The target was GreA from Bacillota, a bacterial transcription elongation factor.

Target sequence: MYKFTLSKPVFENLLMHIVNIEHDKNNLVDEYFPEKTKERHRFKNMLDNYIEKIDFLIGNHLNVSENADNKLPFVVINSVVDILDMNTNDIFCRRIVTPENNKETGDVSIFSPLGKSLLLKKVGDEVMVNTPAGKRKYKIQSVRLDN

The site was a mostly helical surface with both hydrophobic and charged side chains, and the starting design was a 66-residue minibinder with three helices.

Starting sequence: SRSRARREQRALLREIFELFRGNNYRPLRDELREVLENNFDDFGERMRRRLRTFYEVVDRLVEEAQ

The predicted pose of the binder on its target:
Amino acid sequence: MYKFTLSKPVFENLLMHIVNIEHDKNNLVDEYFPEKTKERHRFKNMLDNYIEKIDFLIGNHLNVSENADNKLPFVVINSVVDILDMNTNDIFCRRIVTPENNKETGDVSIFSPLGKSLLLKKVGDEVMVNTPAGKRKYKIQSVRLDN
Amino acid sequence: SRSRARREQRALLREIFELFRGNNYRPLRDELREVLENNFDDFGERMRRRLRTFYEVVDRLVEEAQ
């Protein structure tokens, strides 16, 4: 476990984000998975886990400072992530989005293999992802809000 | 009623964050304390924990401003 510091705008956005996701959960589930399928169940569980983990991190590991930057210690929906490809040492940038917002080069859906692997991971974490080019290892370099 | 409760929660949070953005930490701390003491049963456990966290954040900011 670790302690992290957020700026005031980041704290406000993160807290309102989980409140809004919790309030809108059933509508989101119905929008993406209107039929009672395994995929619907998995998405509902993913949202529950997402809310729970953010609540835990906020409730146990948070400081707020007026002087903090806009960086986040972990990957959330609508965040921008700098990622190290550990095979090539190239760094690239991806925005983590829901499917309806996946419209730009550099957007990565929360349902894609990369998006699923990154969501809720901490800065410094390493992930293994099955890509079309094979199994790749990535390291999360930094996370920030998309503004 | 459940829909109304959620609208009331959102309205409360909006008011609280307006105070926060305005650096009105002492009134905000008083508001959060009152809500946690007097309206506790109107909220689920997750929301109560969030409000308590917010109170602790604001309380620290009040102390730092002294």
């Amino acid at each position: 476990m670790y302690k992290f510091t957020l700026s005031k705008p980041v704290f406000e956005n993160l807290l309102m984000h989980i409140v809004n996701i919790e309030h809108d959960k059933n509508n989101l589930v119905d929008e993406y998975f209107p039929e009672k399928t395994k995929e619907r169940h998995r998405f509902k569980n993913m949202l529950d886990n997402y809310i729970e983990k953010i609540d835990f991190l906020i409730g146990n590991h948070l400081n707020v400072s007026e002087n903090a930057d806009n960086k986040l210690p972990f990957v959330v929906i609508n965040s921008v992530v700098d990622i190290l490809d550990m095979n090539t040492n190239d760094i690239f940038c991806r925005r983590i989005v829901t499917p309806e917002n996946n419209k730009e080069t550099g957007d990565v859906s929360i349902f894609s293999p990369l998006g699923k692997s990154l969501l809720l991971k901490k800065v410094g974490d390493e992930v293994m992802v099955n890509t079309p080019a094979g199994k790749r290892k990535y390291k999360i370099q930094s996370v920030r809000l998309d503004n | 009623s459940r829909s109304r409760a959620r609208r009331e929660q959102r309205a409360l949070l909006r008011e609280i964050f307006e105070l926060f953005r305005g650096n009105n930490y002492r009134p905000l701390r008083d508001e959060l304390r009152e809500v946690l003491e007097n309206n506790f049963d109107d909220f689920g456990e997750r929301m109560r924990r969030r409000l308590r966290t917010f109170y602790e954040v604001v309380d620290r900011l009040v102390e730092e401003a002294q």

Binder helices 1 and 3 covered the target's hydrophobic F11, L15, M16, I18 and V19, while polar contacts reached target K8, E12, E22, H23 and D55. All structures and outcomes here came from computational prediction, and binding was never measured. Each variant was built on the best design so far, the incumbent, and compared with it.

The first variant was S3Q+R7Q+F20Y. Binder S3 and R7 had no stable contacts, while F20 lay against target K8 and F11 and hydrogen-bonded to K8 through its backbone. The variant outperformed the start in silico and became the incumbent. Y20 kept those contacts, added a hydrogen bond to the K8 backbone and reached target E12. Neither glutamine engaged the target, making tyrosine a plausible contributor, though it was not tested alone.

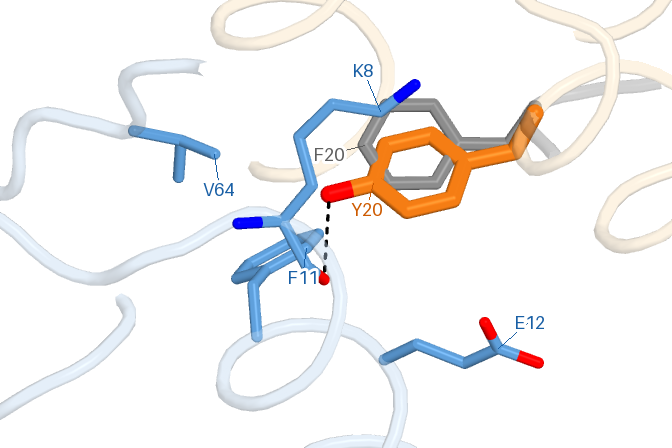
F20Y beside target K8, F11, E12 and V64, with the old side chain gray, the new one orange and target residues blue. In every panel, a dashed line is a polar contact in that particular model; only those that persist from model to model count as bonds in the text.

A5T+A65Q replaced alanines in a loop and in helix 3, neither in steady contact with the target. The pair was predicted to be helpful and was carried forward. The new residues made no stable contacts either. Binder R6 and R10 gained hydrogen bonds to target H23, but the contacts did not reveal why.

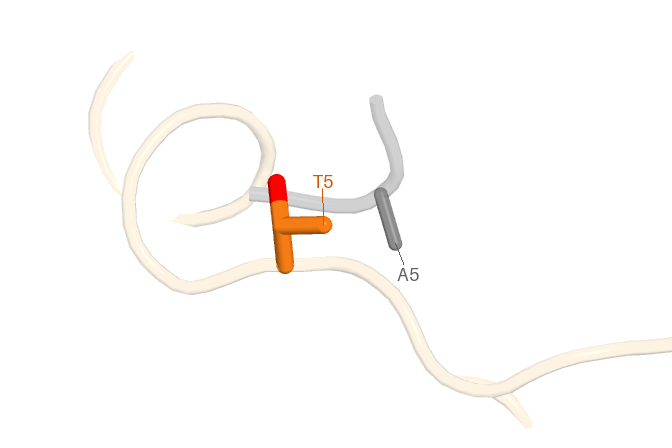
A5T, with no target residue near enough to draw.

In F17N+T53V+R60T, the outgoing F17 had covered target E12, L15 and M16, T53 had touched I58, and R60 had hydrogen-bonded to N63. This variant scored far below the incumbent. N17 lost target L15, T60 disengaged and binder R10 left H23, although V53 gained F11. A small polar residue probably covered the hydrophobic surface poorly.

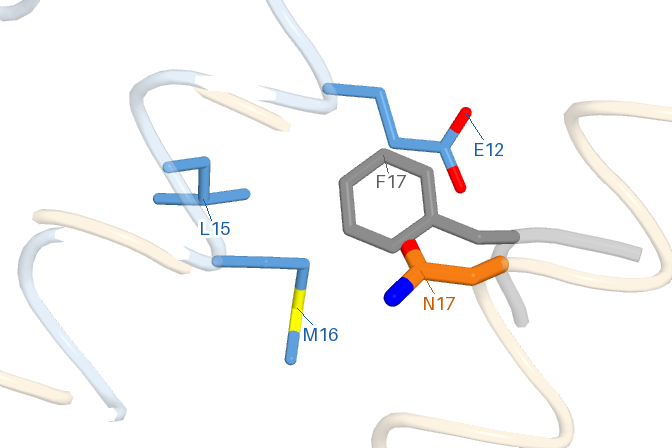
F17N beside target E12, L15 and M16.

R10M+F17W+Y20F altered helix 1, where R10 had made polar contacts with target N20, H23 and D24, F17 had covered E12, L15 and M16, and Y20 had bonded to K8. The set was computed to be strongly unfavorable. M10 offered only packing, W17 lost E12, and F20 lost the bond to the K8 backbone. Binder L13 also left target M16 and V19, perhaps displaced by the bulky tryptophan.

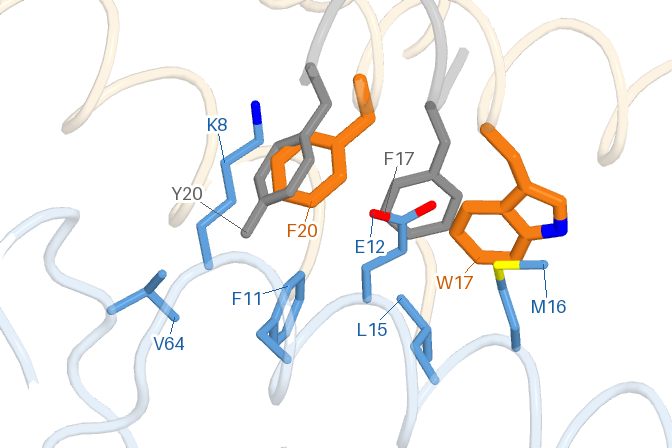
Y20F and F17W with target K8, F11, E12, L15 and M16.

Next came R6Y+Y20T+E64A. R6 had bonded to the backbone of target H23, Y20 had spanned K8, F11 and E12, and binder E64 had no partner. The variant underperformed by a wide margin in silico. Y6 met target V19, N20 and H23, but T20 held only a hydrogen bond to K8, and binder R10 lost H23 and D24. Either loss could have mattered.

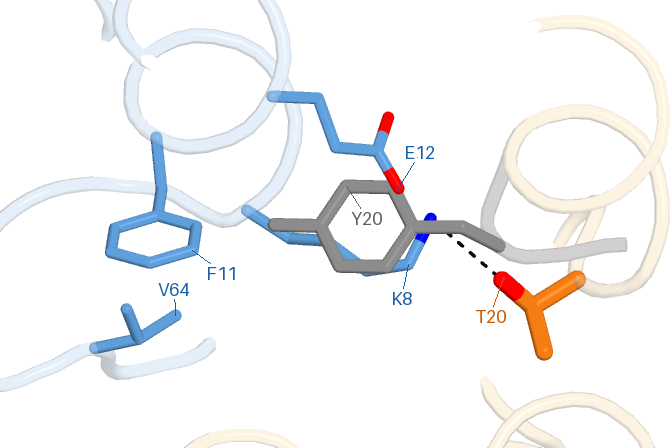
Y20T beside target K8, F11, E12 and V64.

R6L+I16L+F17M changed the arginine at target H23, a noncontacting isoleucine, and the phenylalanine over target E12, L15 and M16. It scored above the incumbent and replaced it. L6 rested against target E22 and H23, binder L16 stayed uninvolved, and M17 kept the phenylalanine's partners. Flexible methionine may have fitted the patch better, but its share could not be separated from the others'.

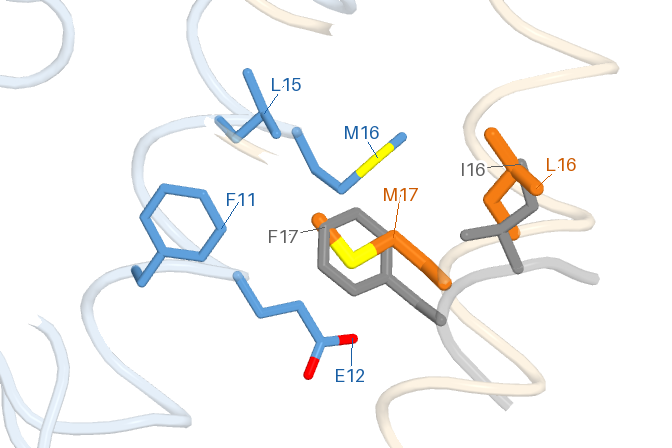
F17M and I16L with target F11, E12, L15 and M16.

Y20R+R50K+F54L involved the tyrosine at target K8 and two helix 3 residues. R50 had lain across target L15, I18 and V19 with salt bridges to E22 and D55, and F54 had covered F11 and L15. The changes were predicted to be very harmful. The binder could not be placed reliably, so no new contacts could be read. Removing aromatic rings and shortening the cation plausibly undermined the central packing.

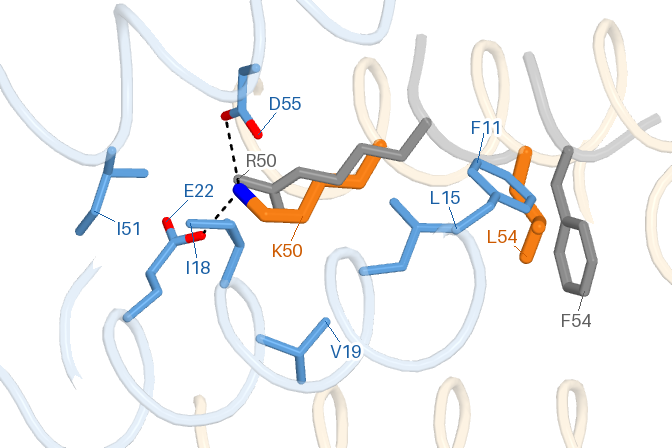
R50K and F54L with target F11, L15, I18, V19, E22 and D55.

In R14K+R21V+L61K, R21 had formed a salt bridge with target E12, whereas R14 had only grazed M16 and N20, and L61 had brushed V64 and E66. The result scored far below the incumbent. No dependable complex emerged. Losing the salt bridge, or putting a charge in place of leucine, may have contributed.

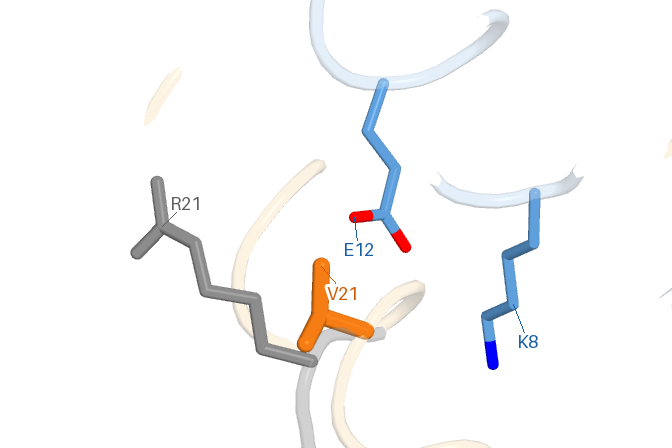
R21V beside target K8 and E12.

Y25F+F54Y+E64Q removed one hydroxyl, added another and neutralized a noncontacting glutamate. Y25, in helix 2, had hydrogen-bonded to target K8, and F54 had covered F11 and L15. This combination was computed to be highly unfavorable. Both rings kept their packing partners and Q64 skimmed target V64, but F25 could not bond to K8. The new hydroxyl may also have been costly to bury among hydrophobic residues.

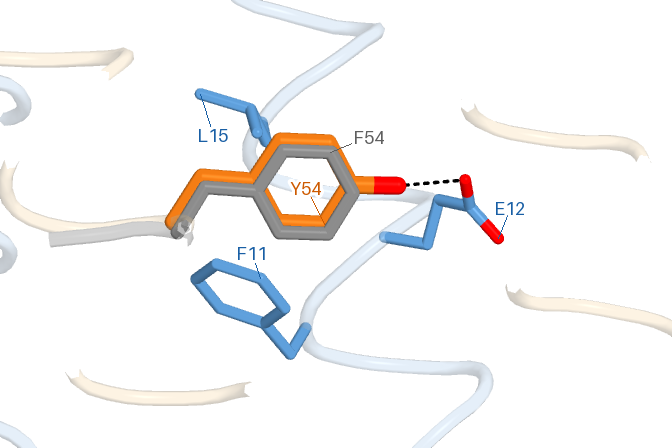
F54Y beside target F11, E12 and L15.

R14H+M17G+R21E replaced the peripheral R14, the methionine over target E12, L15 and M16, and the arginine paired with E12. It greatly underperformed in silico. H14 only brushed M16, neither G17 nor E21 held a contact, and binder Y20 and N23 lost hydrogen bonds to target K8. Glycine likely left a gap and loosened the helix, while glutamate would repel E12.

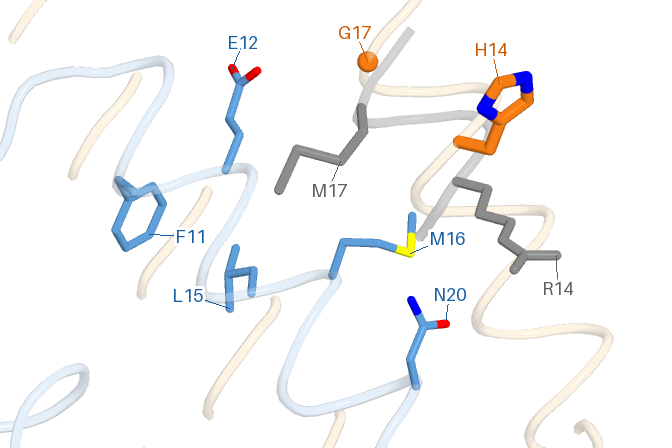
M17G and R14H with target F11, E12, L15, M16 and N20.

Before L6F+Y20W+F54P, L6 had touched target E22 and H23, Y20 had spanned K8, F11 and E12, and F54 had met F11 and L15. The trio was predicted to be severely harmful. Its position on the target was too uncertain to interpret. Proline, which lacks a backbone NH, could have disrupted helix 3, and tryptophan may have been too large.

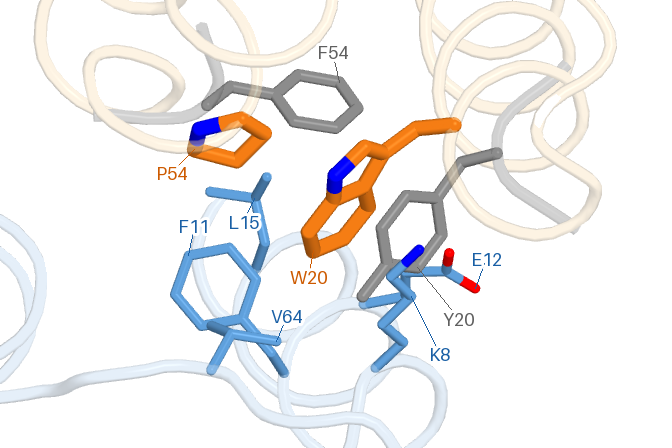
Y20W and F54P with target K8, F11, E12, L15 and V64.

Q7E+Y20R changed a glutamine in faint contact with target H23 and the tyrosine on K8, F11 and E12. The pair scored far below the incumbent. E7 hydrogen-bonded to H23, and R20 formed a salt bridge with E12 but sat near the positive K8, while binder R21 lost its own bridge to E12. Repulsion and lost ring packing probably outweighed the gains.

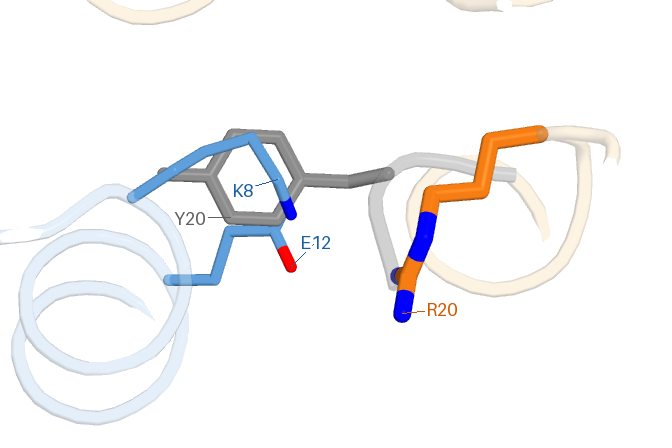
Y20R beside target K8 and E12, with the old binder laid onto the new pose.

L13V+N23S shortened a helix 1 leucine on target L15, M16 and V19 and a loop asparagine bonded to K8. The changes were predicted to be harmless but brought no clear gain, so the incumbent stayed. V13 still met M16 and V19, and S23 still bonded to K8. Smaller residues of similar chemistry apparently sufficed here.

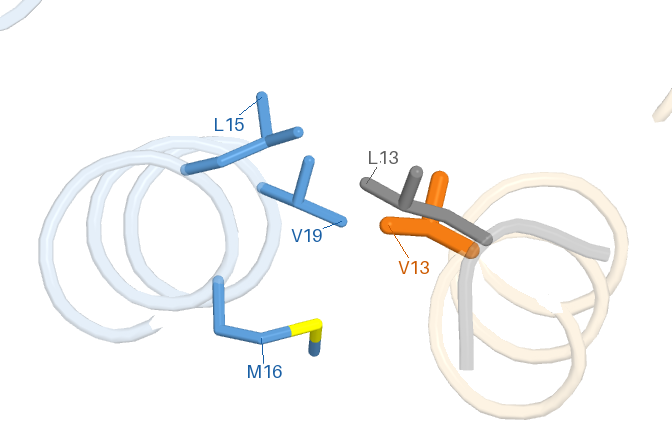
L13V beside target L15, M16 and V19.

R10Q+R21N+R50Y exchanged three arginines: R10 had contacted target V19, N20 and H23, R21 had paired with E12, and R50 with E22 and D55. The variant underperformed in silico. All three replacements made hydrogen bonds, Q10 to N20 and H23, N21 to E12, and Y50 to E22 and D55. Neutral donors seemed an incomplete substitute for positive charge beside the acidic residues.

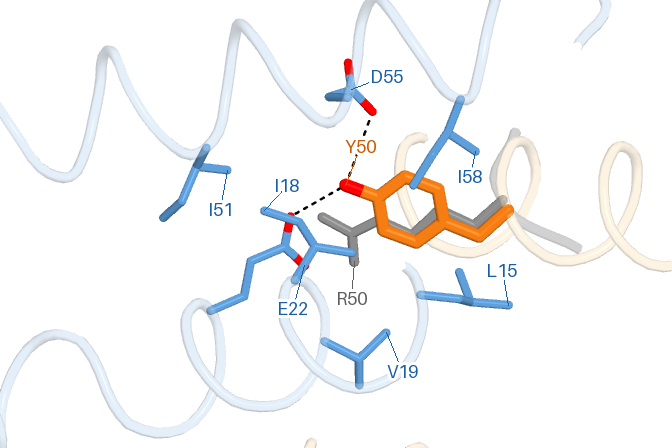
R50Y with target L15, I18, V19, E22, D55 and I58.

In L6H+Y20I+T53V, L6 had touched target E22 and H23, Y20 had spanned K8, F11 and E12, and T53 had grazed F11, I58 and G59. The set was computed to be very unfavorable. H6 kept only H23 and V53 met I58, while I20 lost F11 and the bond to the K8 backbone. Hydrophobicity alone apparently could not replace tyrosine's reach and hydroxyl.

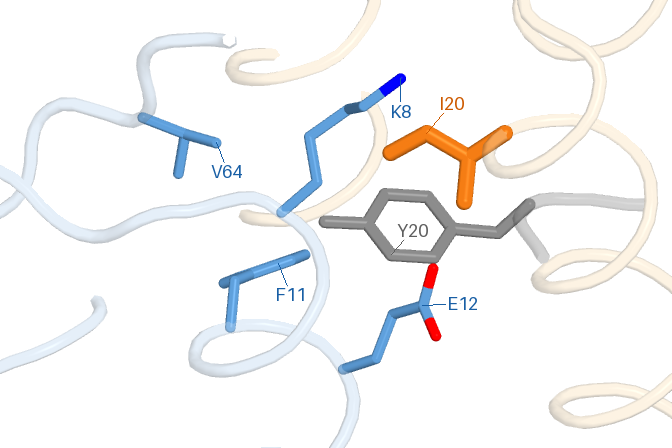
Y20I beside target K8, F11, E12 and V64.

L6Y+M47A+L61V changed the leucine on target E22 and H23, a helix 3 methionine on V19, and the leucine skimming V64 and E66. It scored below the incumbent. Y6 kept the same partners, but A47 and V61 made no stable contact, and binder Y20 lost its bond to the backbone of target K8. Reduced cover of V19 was one possible cause.

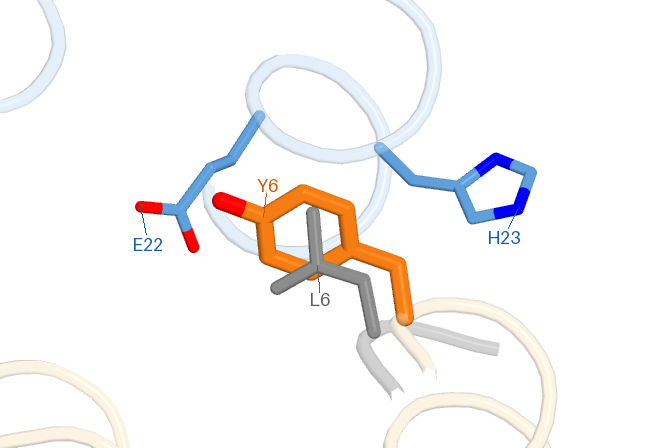
L6Y beside target E22 and H23.

The best design was the sixth variant, which carried S3Q+A5T+R6L+R7Q+I16L+F17M+F20Y+A65Q. It far outperformed the start in silico, and its interface was predicted with confidence.

Final sequence: SRQRTLQEQRALLRELMELYRGNNYRPLRDELREVLENNFDDFGERMRRRLRTFYEVVDRLVEEQQ

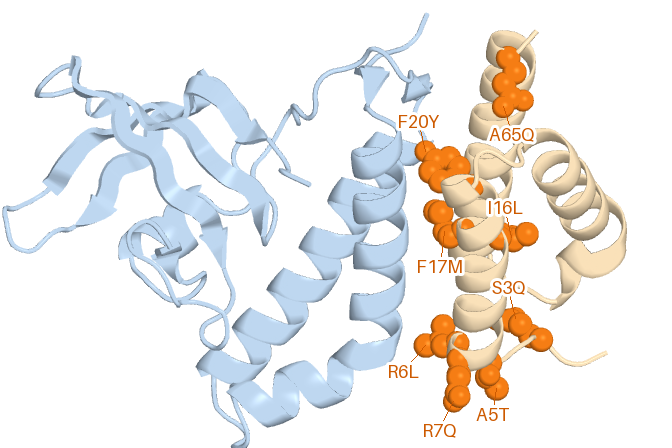
The final complex, with the target pale blue, the binder pale orange and side chains that differ from the start as orange spheres.

Because changes always came in groups, preferences at single positions remained inferences. The predictions favored hydrophobic cover of target F11, L15, M16 and V19, supplied by leucine or valine at binder position 13, methionine or phenylalanine at 17, and M47, F54 and V57. Around target K8 they favored tyrosine at binder position 20, with hydrogen-bonding side chains at 23 and 25. The acidic residues were best matched by arginines, with binder R21 at target E12, R46 at E22, and R50 between E22 and D55, while binder L6 and R10 covered the area around target H23. The predictions disfavored variants that replaced binder Y20 or F54, put a small, polar or very bulky residue at 17, trimmed M47, or gave up the salt bridges at 21 and 50.